# Tuning a minibinder against a tetratricopeptide repeat protein

The target is a tetratricopeptide repeat family protein from Carnobacterium maltaromaticum, possibly just one domain of it. The site is a mostly helical surface that mixes nonpolar side chains with glutamates.

Target sequence: MNSNYNSAIFNQVKLLCATYKHKEAHDLLVKEIDVKKLEKSYEIKKYHYYLGLTELIANKNFTEAHYYFNLVLSDKSESHIELIDVLATKGVGIAYVLNFDLNKALTYYEKALSQLEELIENLGEIKDSVDITSVYFNSAKFYS

Starting binder sequence: MSEEELNKRALKIAKRIVRIGRKNPGLFPDGIKDLSVEEVFKGFKKNVELSEEAKKAIKRIPQ

The predicted pose of the binder on its target:
């Protein structure tokens, strides 16, 4: 399985999550991606992020979701904040909302926003970064 | 932490979300950039209400 195939699967998983089909996204992810064959850090982080998100929303597995988000956050392969780190931090916040720990949830939302601001500063001009919009948009999505 | 302190923190977060949107208008769909602080804050409260309903649904699941 090559990286072009993995990218296509991740994009489909993203689309299924965006349309609230998290069960289908989970099944596609675990069926088509062999995490042991992933070579790039960003692919491994992406895998764990979507596994956490789909476990949380589709399967209500708070403990498993929290574990997978922390695998993303504990990965020190990059010296700077990446978008996937911001998404994982927000994911922990969502997990705490669903587990009714609002104090911790707000702490993680604050952290995710600080990481987002840091990421934006490092990008300089943000003309080509569509994924930053999705992080900010996802935070507001729970308000509708 | 008290409910008053949680609400104060949530309001600060809502203000920060709105500020980030204003500083970075090219990053956000039009609907998001037009949100007020009050609208974002009310969304936090609605999500808490939905989570309480979800908690009732999962309390029957063995640990």
């Amino acid at each position: 399985m090559n990286s072009n195939y993995n990218s296509a699967i991740f994009n489909q998983v993203k689309l299924l999550c965006a349309t609230y089909k998290h069960k289908e996204a989970h099944d596609l992810l675990v069926k088509e991606i062999d995490v042991k064959k992933l070579e790039k850090s960003y692919e491994i982080k992406k895998y764990h992020y979507y596994l956490g998100l789909t476990e949380l929303i589709a399967n209500k597995n708070f403990t498993e979701a929290h574990y997978y988000f922390n695998l993303v956050l504990s990965d020190k392969s990059e010296s700077h904040i990446e978008l996937i780190d911001v998404l994982a931090t927000k994911g922990v916040g969502i997990a705490y909302v669903l587990n009714f720990d609002l104090n911790k949830a707000l702490t993680y939302y604050e952290k995710a926003l600080s990481q987002l601001e840091e990421l934006i500063e490092n990008l300089g001009e943000i003309k080509d970064s569509v994924d930053i919009t999705s992080v900010y948009f996802n935070s507001a999505k729970f308000y509708s | 932490m008290s409910e008053e302190e949680l609400n104060k923190r949530a309001l600060k977060i809502a203000k920060r979300i709105v500020r980030i949107g204003r500083k970075n208008p090219g990053l956000f769909p039009d609907g998001i950039k037009d949100l007020s602080v009050e609208e974002v804050f009310k969304g936090f409260k609605k999500n808490v209400e939905l989570s309480e309903e979800a908690k009732k649904a999962i309390k029957r699941i063995p640990q």

The binder has 63 residues, so every higher residue number here belongs to the target. Its first helix lies along target Leu106, Glu110, Leu113 and Glu117, the following loop meets Thr133 and Phe137, and its second helix reaches Phe100 and Leu102.

Every verdict on binding, like every structure, comes from computation rather than measurement. Each round is compared with the incumbent, the best design so far.

1. Q: What does I13V+I20V+V48P do to the starting design?

A: It is expected to reduce affinity. The binder sits differently: position 13 leaves target Leu106 and Glu110 for Tyr136, Ala140 and Tyr143, Val20 only grazes the target, and Pro48 loses Leu102. Shorter side chains and a proline within a helix may both contribute.

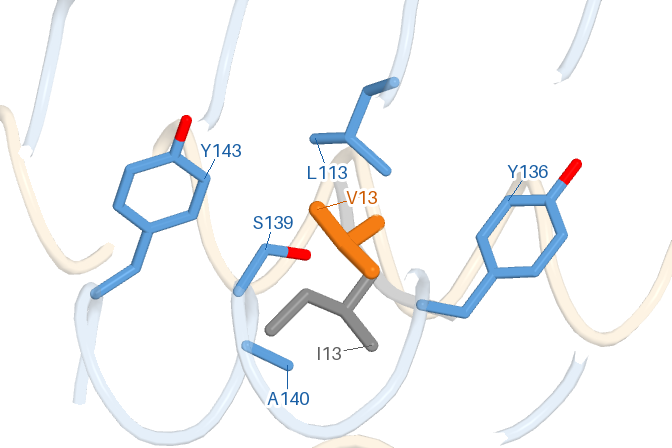
I13V near target Tyr136, Ala140 and Tyr143, with the old binder laid onto the new pose, the old side chain gray, the new one orange and target residues blue. Dashes in these pictures mark polar contacts in a single prediction; only those that persist from model to model count as bonds in the text.

2. Q: How does R9S+I17H+K55I fare?

A: Predicted affinity is far lower, and no reliable binding arrangement emerges. In the incumbent, Arg9 hydrogen-bonds to target Asn103 and Thr107 and forms a salt bridge with Glu110, while Ile17 rests against Leu113 and Tyr136. Serine is probably too short for that network, and histidine too polar for that patch.

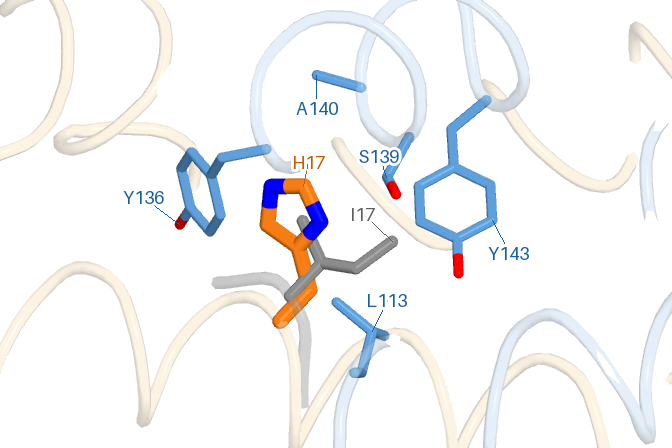
I17H beside target Leu113 and Tyr136.

3. Q: What follows from I17D+F44Q+S51A?

A: A large predicted loss follows, with the binder's placement uncertain. Binder Ile17 and Phe44 had covered target Leu113, Tyr136 and Tyr109, and Ser51 had touched Phe100. Burying a charge and an amide against such greasy surfaces is plausibly costly.

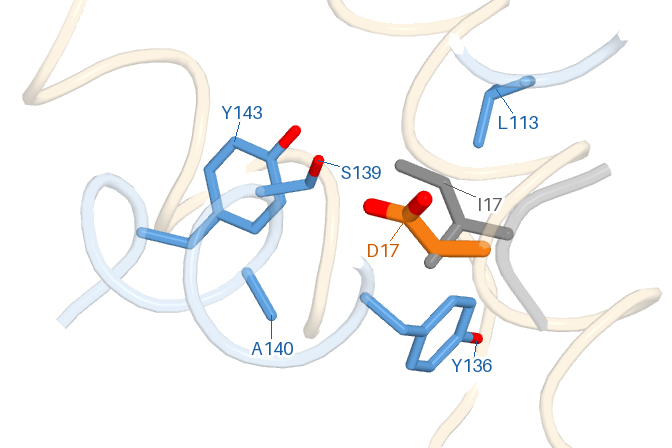
I17D laid onto the earlier pose, near target Leu113 and Tyr136.

4. Q: What is the effect of V40T, in the second helix?

A: Predicted affinity is essentially unchanged, and the incumbent stays. The binder shifts, but neither valine nor the similarly shaped threonine holds a lasting contact with the target.

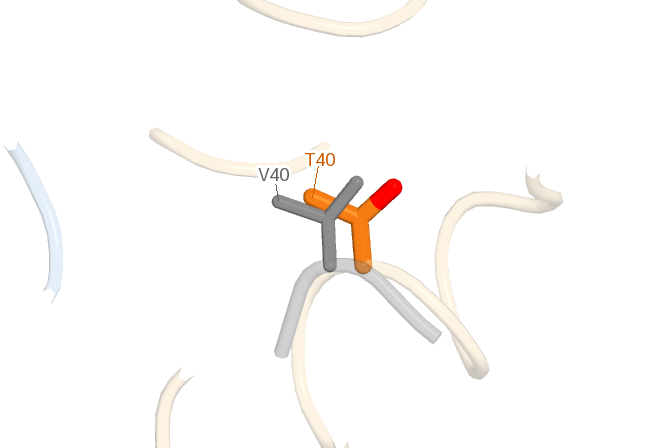
V40T, with the old binder laid onto the new pose and no target residue close enough to draw.

5. Q: How does R9S+L27P+G43Y compare?

A: It is expected to reduce affinity sharply, and the complex cannot be modelled reliably. Besides Arg9, it removes the binder's loop residue Leu27, which lay against target Ile126 and Ile132 and made a backbone hydrogen bond to Thr133. Proline may distort this loop, while Gly43 had no stable contact to lose.

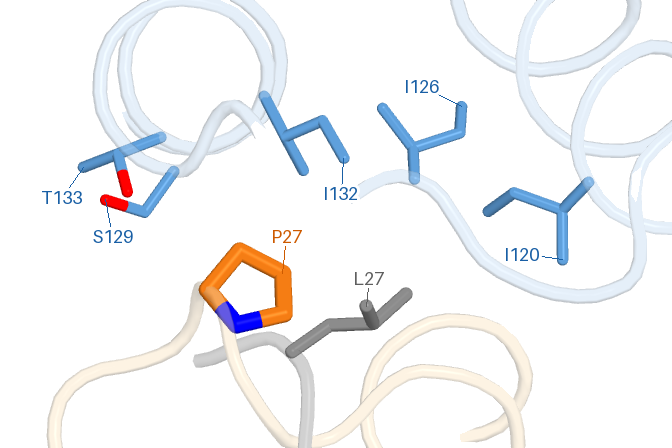
L27P among target Ile126, Ile132 and Thr133.

6. Q: What happens with R9E+L27P+P29F?

A: The predicted loss is large, with no dependable placement. Glu9 would face target Glu110, presumably turning attraction into repulsion. Both loop changes also replace residues that met Thr133, so the blame cannot be divided.

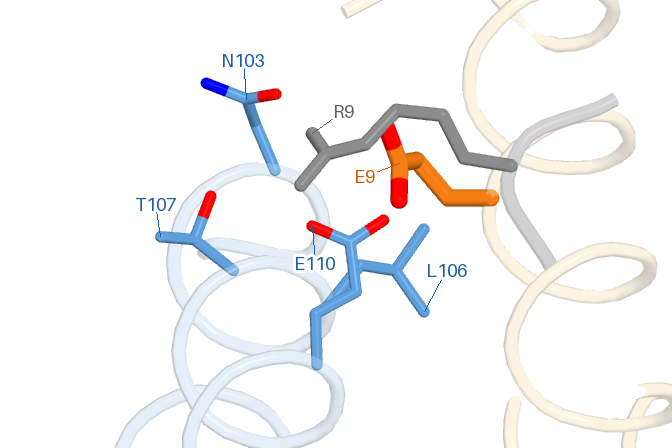
R9E laid onto the earlier pose, near target Asn103, Thr107 and Glu110.

7. Q: What does I20V do on its own?

A: Predicted affinity is lower. Binder Ile20 touched target Glu117 and Tyr136, whereas valine, one carbon smaller, keeps only Glu117. The binder shifts and its Arg16 loses a hydrogen bond to the Glu110 backbone, suggesting that isoleucine helps seat the first helix.

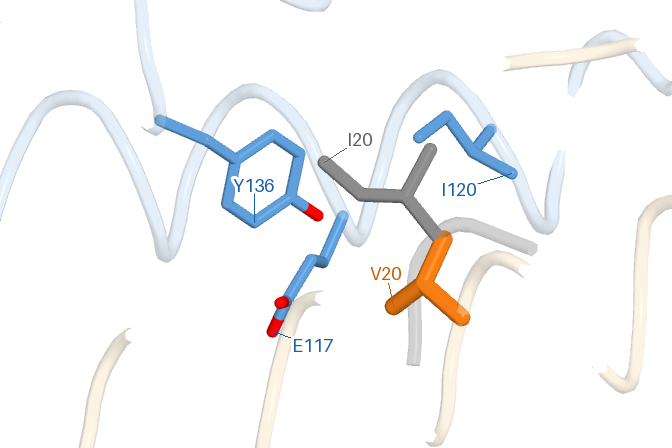
I20V near target Glu117, Ile120 and Tyr136, with the old binder laid onto the new pose.

8. Q: How do the loop changes P29S+I32M+Q63I fare?

A: They bring a predicted gain and are all carried forward. Ser29 gives up proline's contact with target Thr133, Met32 stays on Phe137, and Ile63 has no regular partner. Elsewhere, binder Phe28 gains Ile132 and Asn47 gains Tyr136, while Phe44 leaves Tyr109. A more flexible loop may settle better, but the contacts single out no cause.

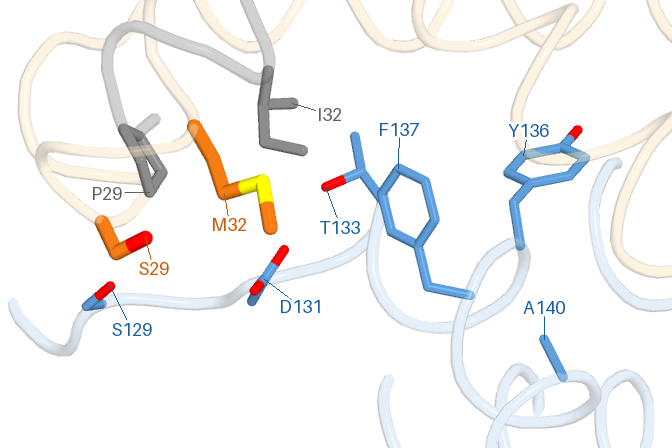
I32M and P29S near target Ser129, Thr133 and Phe137.

9. Q: What comes of V40K+E52R+K55F, all in the second helix?

A: Predicted affinity is much lower. Arg52 and Phe55 add contacts around target Phe100, but Lys40 abandons Tyr136, which Val40 touches in this incumbent. The binder shifts, its Leu6 losing Leu106 and its Asn47 losing Tyr136. Since threonine was tolerated at position 40, lysine's charge or length may be the difficulty.

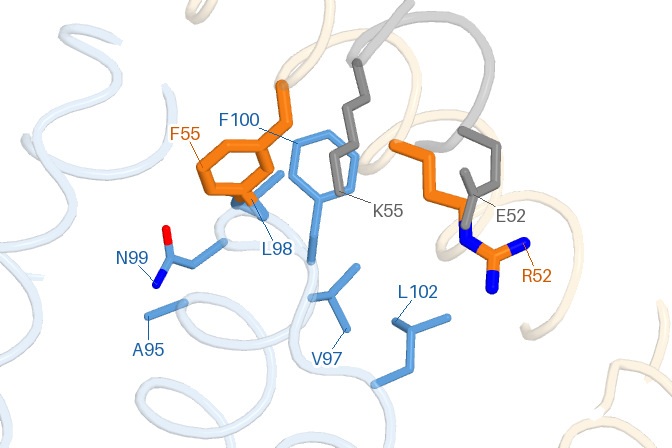
K55F and E52R near target Leu98, Asn99, Phe100 and Leu102.

10. Q: What happens with I13M+R16Q+S51F?

A: The set is expected to enhance affinity and becomes part of the incumbent. Met13 lies across target Tyr109, Glu110 and Leu113, and Gln16 replaces the salt bridge to Glu117 with a hydrogen bond. Where serine touched only Phe100, Phe51 also reaches Val97 and Leu102. Fuller nonpolar packing may outweigh Arg16's lost polar bonds, though no change is tested alone.

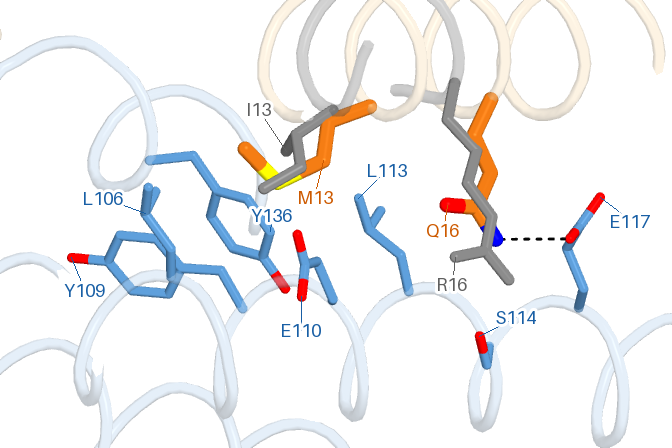
I13M and R16Q along target Tyr109, Glu110, Leu113 and Glu117.

11. Q: How does R9F+L27P+F44L compare?

A: It gives a large predicted loss and no trustworthy complex. Phenylalanine cannot reproduce Arg9's polar bonds, and proline could disturb the backbone hydrogen bond now joining binder Leu27 to target Val130. Phe44 was only brushing the target.

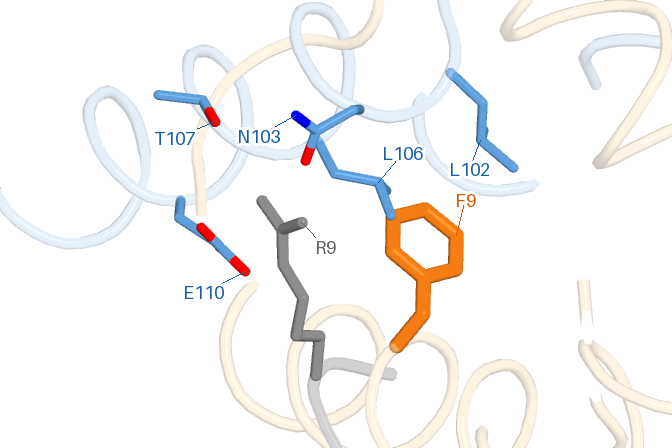
R9F laid onto the earlier pose, near target Asn103, Leu106 and Glu110.

12. Q: What is the effect of the loop change N24A?

A: Predicted affinity holds about level, so Asn24 stays. Alanine touches target Ile120 as asparagine did, which suggests the amide is dispensable. New contacts from binder Lys23 to Glu121 and Leu27 to Ile120 bring no clear benefit.

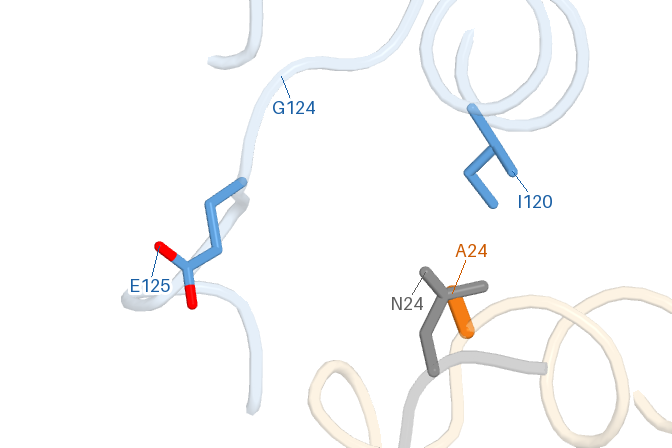
N24A beside target Ile120, Gly124 and Glu125.

13. Q: What follows from M1R+N47Q+A54S?

A: These changes are expected to reduce affinity greatly. Arg1 loses methionine's contacts with target Leu102 and Leu106, a surface probably ill suited to a charge. Gln47 trades asparagine's hydrogen bond to the Phe137 backbone for one to Ser139, and position 54 still just skims Phe100. Binder Arg9 also loses its bond to Asn103, and Phe51 leaves Val97.

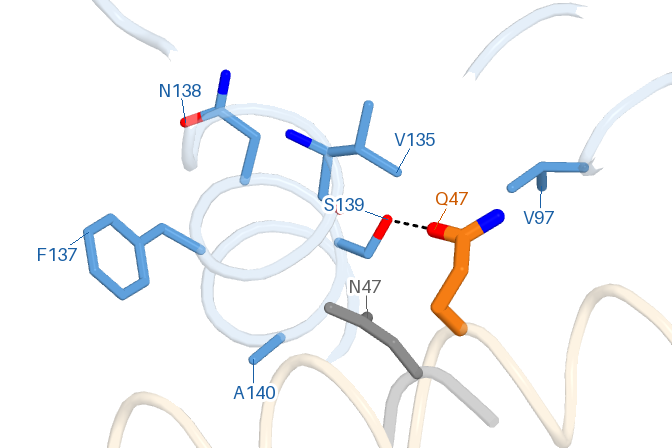
N47Q near target Val135, Phe137 and Ser139.

14. Q: How does R9P+R19F+N47D fare?

A: Predicted affinity is far lower, and the binder finds no convincing position. Its salt bridges from Arg9 to target Glu110 and from Arg19 to Glu117 are both removed. Proline may also bend the first helix, and aspartate lacks asparagine's hydrogen-bond donor.

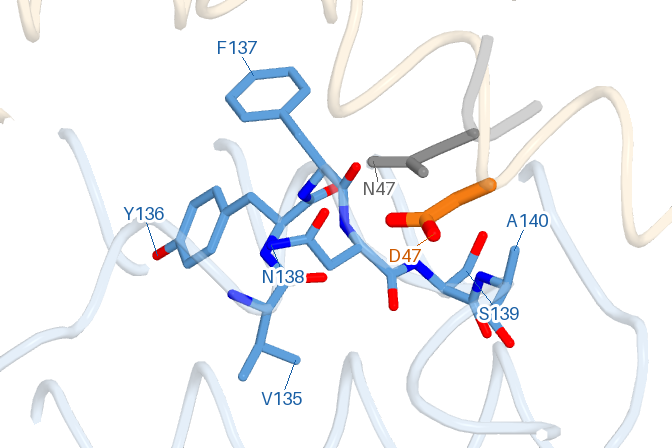
N47D laid onto the earlier pose, near target Phe137 and Asn138.

15. Q: What does R9D+Q16A+R19K do?

A: The result is a steep predicted loss, with the arrangement unresolved. Asp9 would put negative charge near target Glu110, and Ala16 cannot make glutamine's hydrogen bond to Glu117. Lys19 keeps its positive charge and seems the least likely cause.

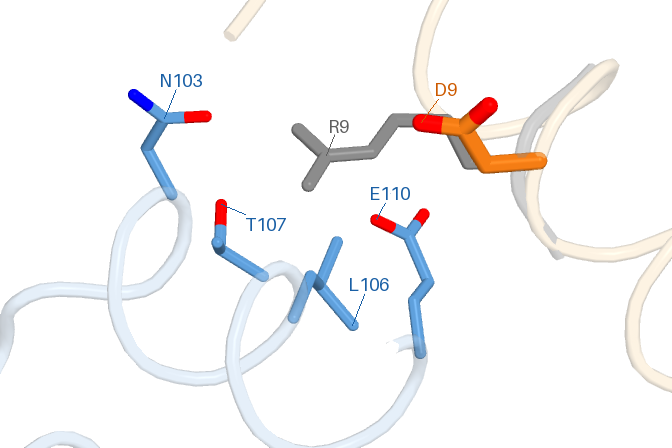
R9D laid onto the earlier pose, near target Asn103, Thr107 and Glu110.

16. Q: What comes of Q16L+S29D+F44Y?

A: Predicted affinity is much lower. Leu16 still touches target Leu113 and Glu117 but cannot hydrogen-bond to the carboxylate. Asp29 loses a faint contact with Val130, Tyr44 meets Leu106, and binder Lys55 gains a bond to the Phe100 backbone. The missing Glu117 bond may matter, but the contacts hardly explain so large a drop.

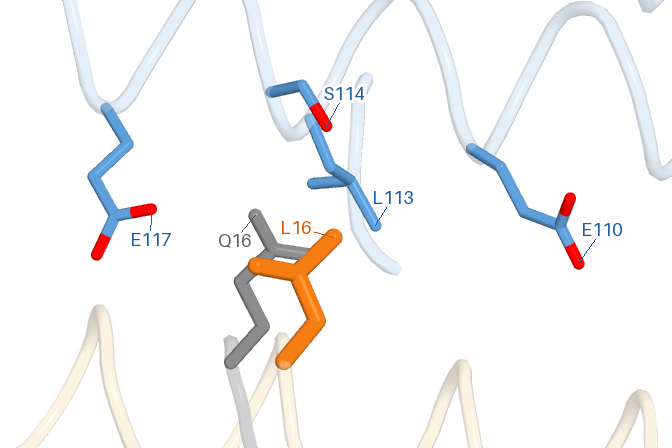
Q16L beside target Leu113 and Glu117.

17. Q: What is the effect of A10L, in the first helix?

A: It is expected to enhance affinity and is kept. Alanine had no lasting contact, whereas leucine reaches target Leu106, probably filling a nonpolar gap. Binder Leu27 also gains packing against Val130, while Gln16 loses its packing against Glu117 but retains the hydrogen bond.

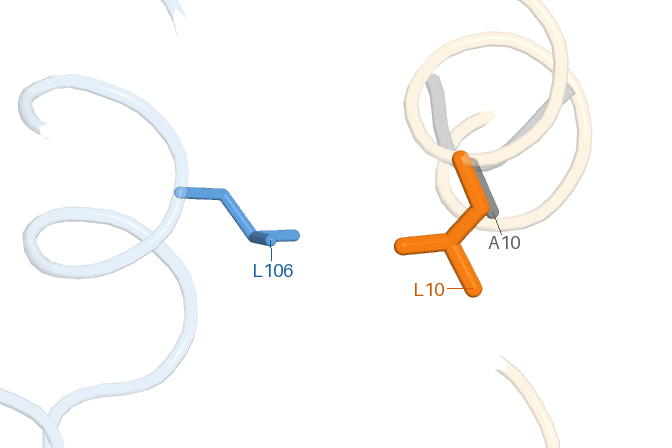
A10L beside target Leu106.

18. Q: How does K23M+N24I+K55H compare?

A: The predicted loss is large, and no credible complex forms. Met23 cannot keep lysine's salt bridge to target Glu121, branched Ile24 may crowd Ile120 where alanine fitted, and His55 replaces a residue resting on Phe100. Any of these could contribute.

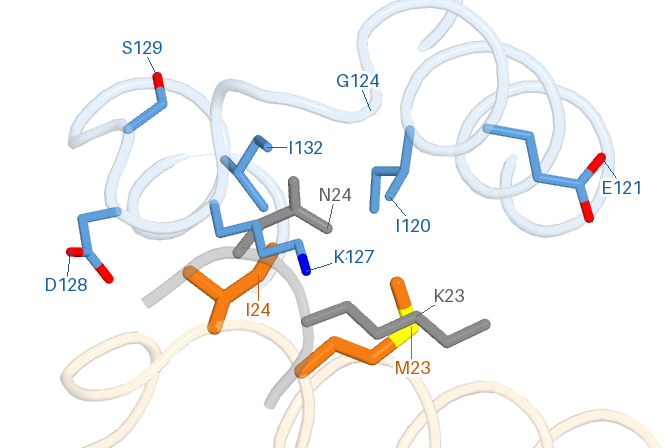
N24I and K23M near target Ile120 and Glu121.

The best design is that of round 17, carrying A10L+I13M+R16Q+P29S+I32M+S51F+Q63I. Its predicted affinity is far higher than the starting binder's, and its interface is modelled with confidence.

Final binder sequence: MSEEELNKRLLKMAKQIVRIGRKNPGLFSDGMKDLSVEEVFKGFKKNVELFEEAKKAIKRIPI

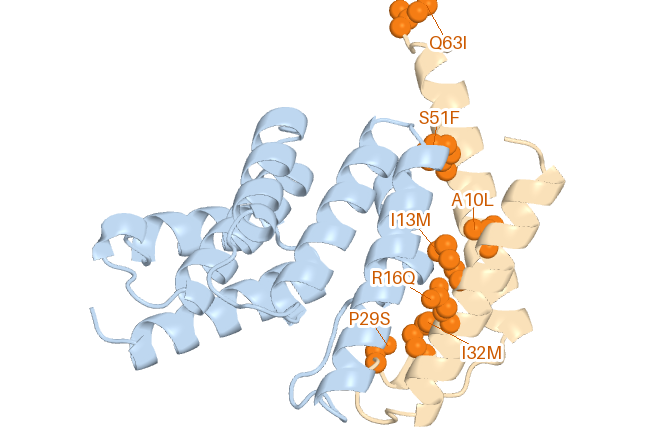
The final complex, with the target pale blue, the binder pale orange and side chains that differ from the start as orange spheres.

The predictions favor a first helix with sizeable nonpolar side chains: binder Leu10 on target Leu106, Met13 and Ile17 around Leu113, and Ile20 against Leu116 and Glu117. Single changes support leucine over alanine at position 10 and isoleucine over valine at position 20. Alongside these, the favored design pairs target glutamates with positive or hydrogen-bonding partners: Arg9 with Glu110, Gln16 and Arg19 with Glu117, and Lys23 with Glu121. Every replacement of Arg9 accompanies a large predicted loss, although none is tried alone.

Beyond that helix, the predictions favor nonpolar loop residues, with Leu27, Phe28 and Met32 covering target Ile126, Ile132 and Phe137. In the second helix, Asn47 bonds to the target backbone and aromatic Phe51 sits among Val97, Phe100, Leu102 and Tyr143. On the weaker evidence of combined changes, they disfavor acidic residues facing Glu110, polar residues at position 17, positive charge at positions 1 and 40, and proline within the helices or at position 27.